Designing a minibinder for a helical patch on 3-oxoadipate enol-lactonase

One phenylalanine stands out on this face of 3-oxoadipate enol-lactonase from Actinomycetes. Its ring lies beside a patch of small, nonpolar side chains bordered by acids and arginines. Here we compare variants of a 63-residue minibinder against that site, each made from the best design so far, the incumbent. All structures and binding effects described are computed, and none is measured in a laboratory.

Target sequence: MTYLAFHRAGPRSGTPIVLIGSLGSTRSMWDPQVESLACEHDVVAIDLPGHGESPLPPVGSTIATFGSEVLALLDELALEAAHVVGLSLGGAIAQWLASHTPDRLSSLTLLCTAARFGEPQGWLDRAAFVRANGTAALAAAVVDRWFSAGLAANDQDLIARSRAMVADTDNEGYARCCEALAAWDGRGDLGRITAPTLVIAGGQDPATTPADLATIADAIPNAKLHILDPGAHLVNVEQPEHVSKLITEHVQEADSR

Starting binder: SVFTEKEREGIMAFHYFLMKKYKEAMDADDEDDAQEFLRWFVGMMESFSDEFREAYRREILEQ

At the start, the binder's first helix covers the target's Phe129 and Ala140, while its second reaches from the target's Glu119 to Asp144.

The first step combines Phe14Leu and Asp32Ala, and predicted binding is weaker. In helix 1, Phe14 rests against the target's Phe129 and Ala141; in helix 2, Asp32 faces the like-charged target residue Glu119. The variant cannot be placed reliably, so blaming the lost ring is only an inference.

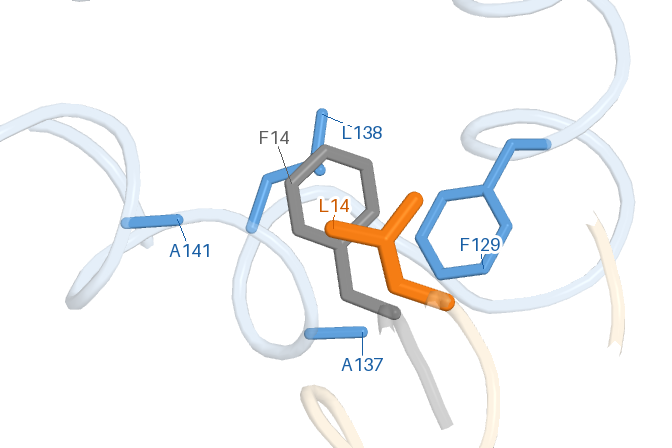
Phe14Leu near Phe129, Leu138 and Ala141, with the old side chain gray, the new one orange and target residues blue. These views use one predicted model apiece and draw its polar contacts as dashes; some don't hold up in repeat predictions, and the text doesn't count them.

Asp32Ala, Ser47Arg and Leu61Lys together bring a predicted loss. Ser47, in helix 2, hydrogen bonds to the target's Asp144, whereas Leu61, in helix 3, has no lasting target contact. Arginine may be too long to replace serine, but no clear binding arrangement emerges to test that.

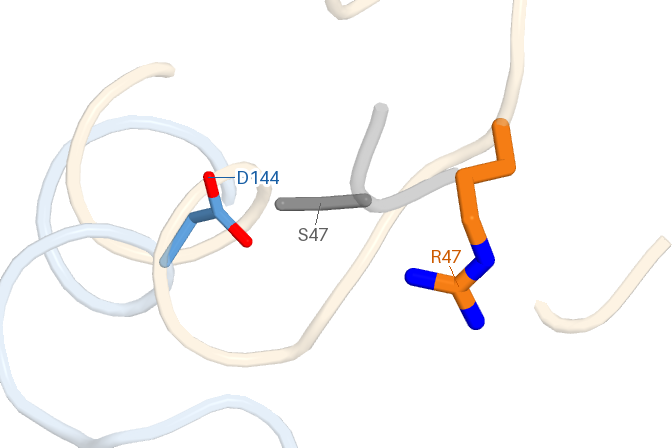
Ser47Arg beside target Asp144, overlaid on the incumbent's pose.

Trp40Arg alone is predicted to be harmful. This helix 2 tryptophan lies against the target's Arg126, Ala141 and Arg145. The variant's placement is uncertain, plausibly because a broad ring suits those arginines better than another positive charge does.

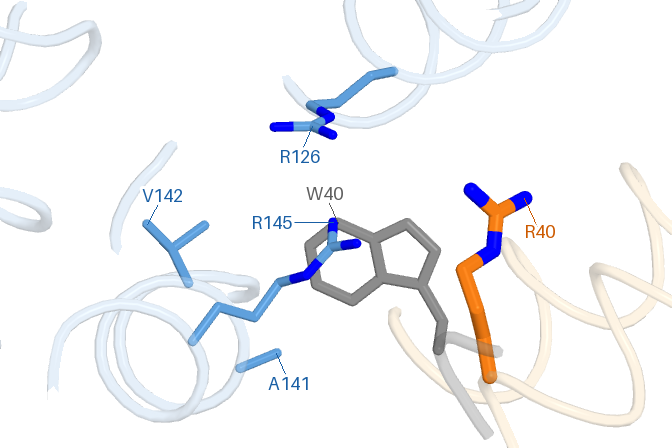
Trp40Arg among target Arg126, Ala141, Val142 and Arg145, overlaid on the incumbent's pose.

With Phe17Ile and Lys21Ser, both in helix 1, the modelled interface deteriorates. Phe17 contacts the target's Asp125 and Phe129, and Lys21 forms a salt bridge with that same aspartate. The variant has no dependable fit, and either the missing ring or the missing charge could be responsible.

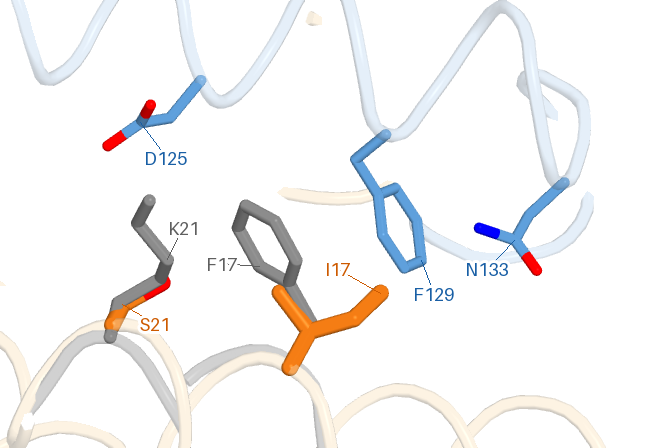
Phe17Ile and Lys21Ser near target Asp125 and Phe129, overlaid on the incumbent's pose.

Glu7Trp weakens predicted binding. Glu7, early in helix 1, forms a salt bridge with the target's Arg163. Tryptophan cannot supply that opposite charge, which may be why the variant finds no settled position.

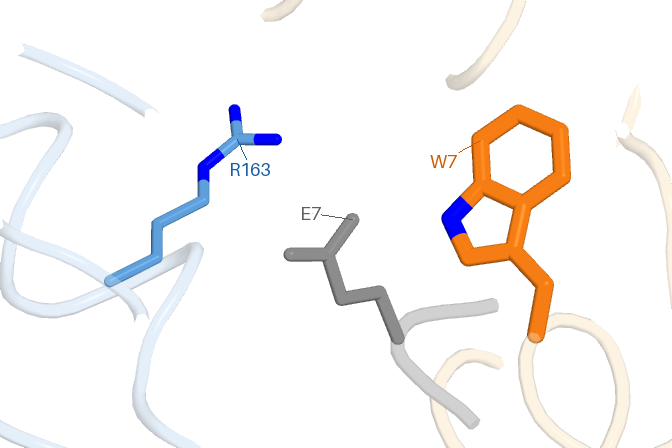
Glu7Trp beside target Arg163, overlaid on the incumbent's pose.

Next come Glu7Phe, Phe17Val and Phe48Arg, a predicted loss. They remove the salt bridge to target Arg163, shrink the side chain against target Phe129, and charge a loop position that grazes target Ala140. The new contacts are uncertain and the three effects inseparable.

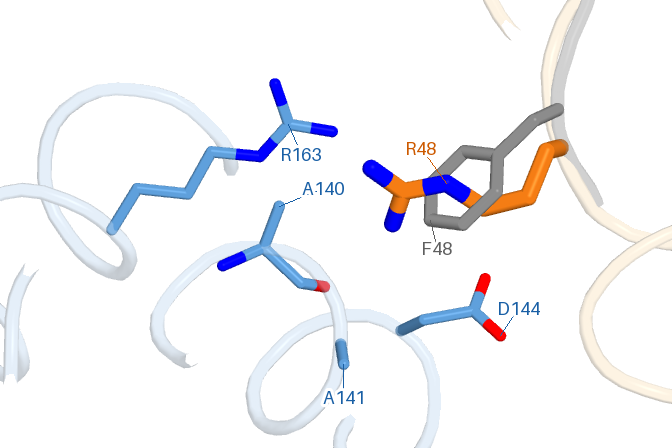
Phe48Arg near target Ala140, Ala141 and Asp144, overlaid on the incumbent's pose.

Ala13Ile gives a large predicted gain. In helix 1, alanine only brushes the target's Phe129 and Asn133, whereas isoleucine sits firmly against the Phe129 ring. The branched hydrocarbon probably fills a gap there, and the binder's Phe48 also settles onto target Ala140. This variant becomes the incumbent.

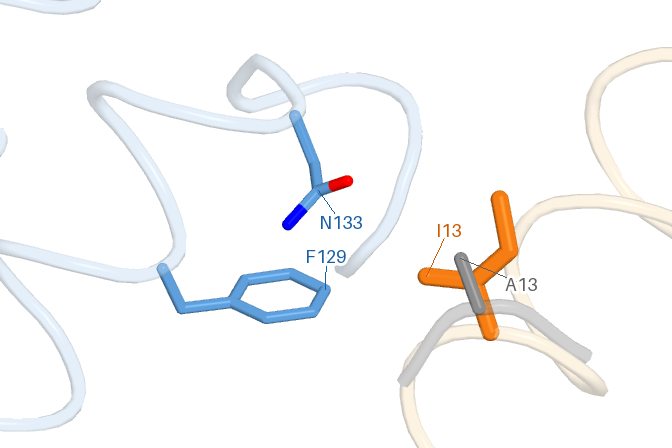
Ala13Ile beside target Phe129 and Asn133.

Predicted binding is weaker with Phe14Tyr, Asp32Gln and Phe37Asn. Tyrosine keeps the contacts with target Phe129 and Ala141 but loses Leu138, which Phe14 reaches in the incumbent. Gln32 still meets target Glu119, and Asn37, in helix 2, gives up a light touch on target Gly122 and Asp125. Reduced nonpolar contact may explain the result.

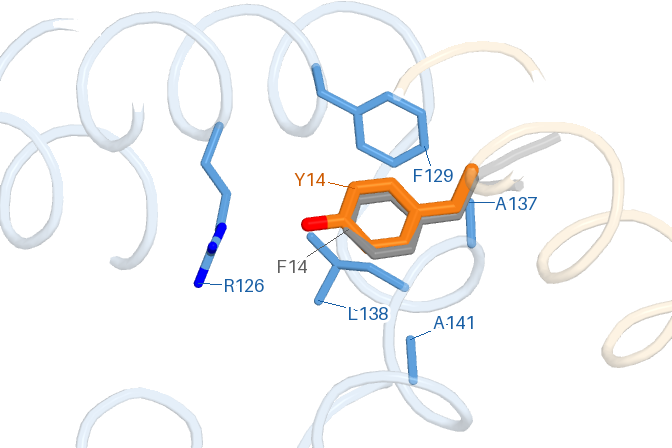
Phe14Tyr among target Phe129, Leu138 and Ala141.

Ile11Ser produces a large predicted loss. Ile11, in helix 1, covers the target's Ala140, and the serine variant cannot be positioned with confidence. This incumbent appears to depend on that nonpolar contact.

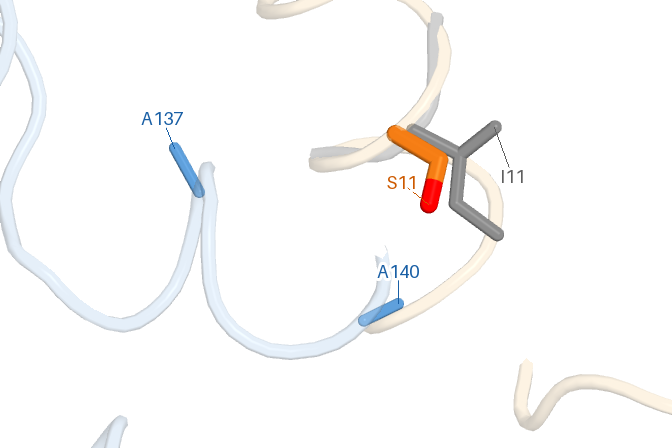
Ile11Ser near target Ala137 and Ala140.

Under Ser1Met, Asp33Leu and Ser47Arg, the modelled interface deteriorates sharply. Beforehand, the terminal Ser1 skims target Gln156 and Arg163, Asp33 in helix 2 lies near target Glu119, and Ser47 bonds to target Asp144. Afterwards no arrangement is convincing. Ser47Arg is a suspect again, though it is not isolated.

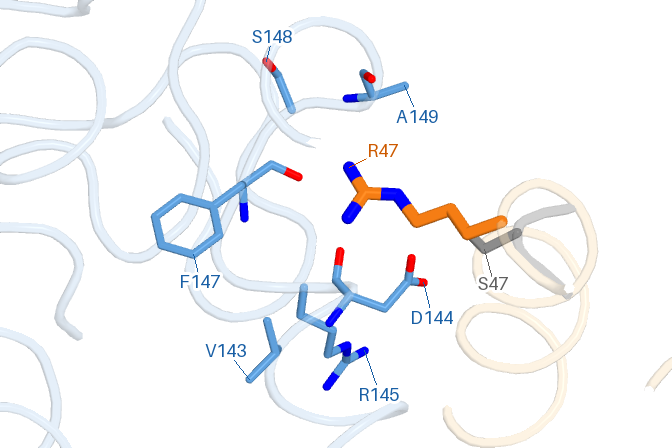
Ser47Arg near target Asp144 and Arg145, overlaid on the incumbent's pose.

Phe3Leu with Gly10Leu is predicted to be very harmful. Phe3, in the opening loop, leans on the target's Arg163, and Gly10, in helix 1, just meets target Ala137. Leucine may not fit where glycine sits, although the variant's geometry is too uncertain to tell.

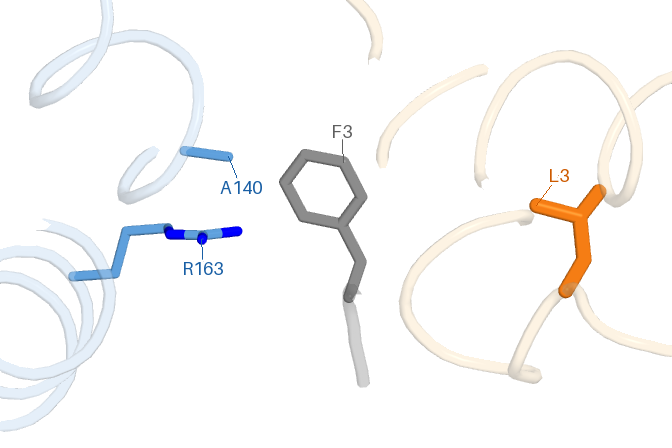
Phe3Leu near target Ala140 and Arg163, overlaid on the incumbent's pose.

Asp33Ser makes predicted binding stronger. An acid close to the target's Glu119 becomes a neutral side chain in only glancing contact, which probably eases repulsion. The binder's Glu36 now rests on target Gly118 and Glu119, despite its own negative charge, while Phe48 loses contact with target Ala141. Ser33 joins Ile13 in the incumbent.

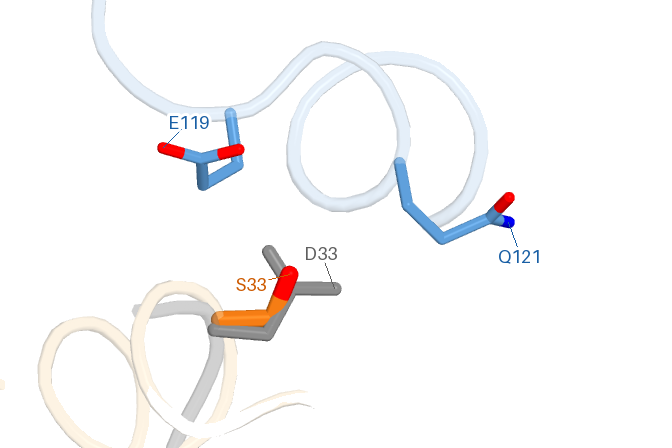
Asp33Ser beside target Glu119 and Gln121.

Ile11Ser returns on this new background, and predicted binding is much weaker. Serine only grazes the target's Ala137 and Ala140, and the binder's Phe37 slips off target Gly122. The small polar group again seems a poor cover for Ala140.

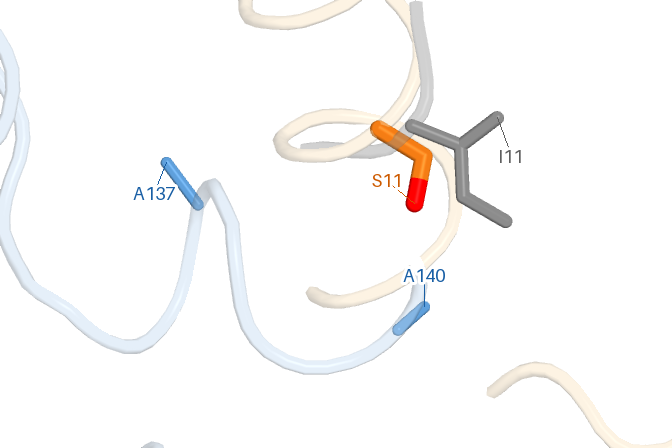
Ile11Ser beside target Ala137 and Ala140.

With Asp32Ala and Ser33Leu, the modelled interface improves. Ala32 keeps contact with target Glu119 without the charge clash, and Leu33 lies along target Glu119 and Gln121, plausibly against their hydrocarbon stems. The binder's Phe37 moves from target Gly122 to Asp125, and its Asp30 now approaches Glu119. Both substitutions are kept, though each new residue appeared earlier in a losing combination.

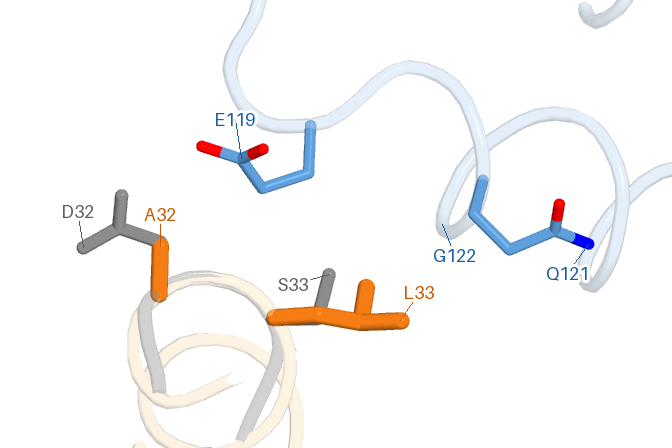
Ser33Leu and Asp32Ala near target Glu119, Gln121 and Gly122.

Ile11Ser, Phe14Trp and Phe41Ile are together predicted to be harmless, leaving the ranking about level and the incumbent in place. Ser11 loosens contact with target Ala140, Trp14 holds target Phe129 and Leu138 but not Ala141, and position 41, in helix 2, has no steady target contact with either side chain. Something apparently offsets the serine, but the contacts do not show what.

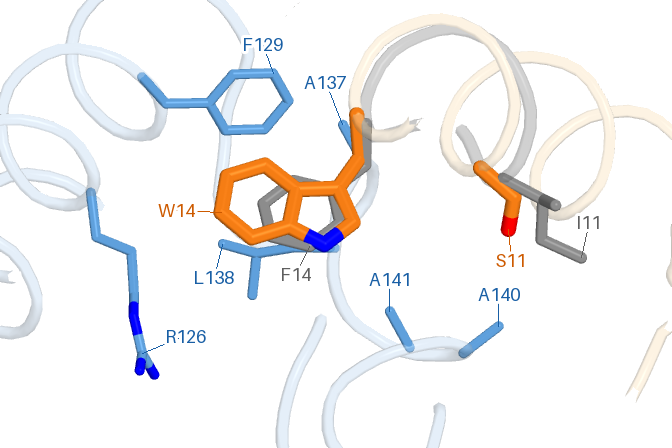
Phe14Trp and Ile11Ser near target Phe129, Leu138 and Ala140.

Phe3Leu, Ile11Ser and Phe41Ile yield a predicted gain, and all three are kept. Leu3 and Ser11 touch the target's Arg163 and Ala140 more lightly than their predecessors, and Ile41 makes no steady target contact. Elsewhere, the binder's Ser1 gains a hydrogen bond to target Arg163, and Phe48 trades target Asp144 for Ala141. Phe41Ile accompanies Ser11 both times it is tolerated, so it might adjust how the binder's helices fit together, but no step isolates it.

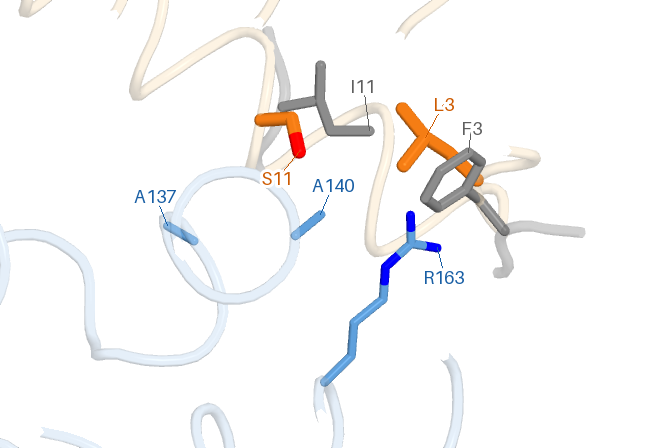
Ile11Ser and Phe3Leu near target Ala137, Ala140 and Arg163.

That last variant is the best overall, with predicted binding far stronger than the start's. It carries Phe3Leu, Ile11Ser, Ala13Ile, Asp32Ala, Asp33Leu and Phe41Ile.

Final binder: SVLTEKEREGSMIFHYFLMKKYKEAMDADDEALAQEFLRWIVGMMESFSDEFREAYRREILEQ

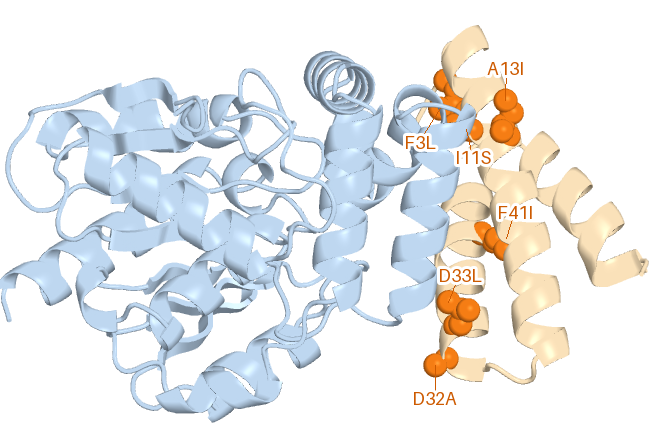
The final complex, with the target pale blue, the binder pale orange and side chains that differ from the start as orange spheres.

The predictions favor a binder that surrounds the target's Phe129 with nonpolar side chains: isoleucine at 13 and aromatic rings at 14 and 17. They favor tryptophan at 40 against target Arg126 and Arg145, with the binder's Met44 and Phe48 covering target Ala141. Around this core, the best design keeps an acid at 7 for target Arg163, a lysine at 21 for target Asp125, and a small hydrogen bond donor at 47 for target Asp144. Opposite target Glu119, uncharged residues at 32 and 33 fare better than acids.

The predictions discourage arginine at 40 and loss of the acid at 7. Less certainly, since they come only in combinations, they also discourage arginine at 47 or 48, bulk at 10, and smaller side chains at 14 or 17. Position 11 depends on context: serine alone is very costly in the models, and is tolerated only in combinations that include isoleucine at 41.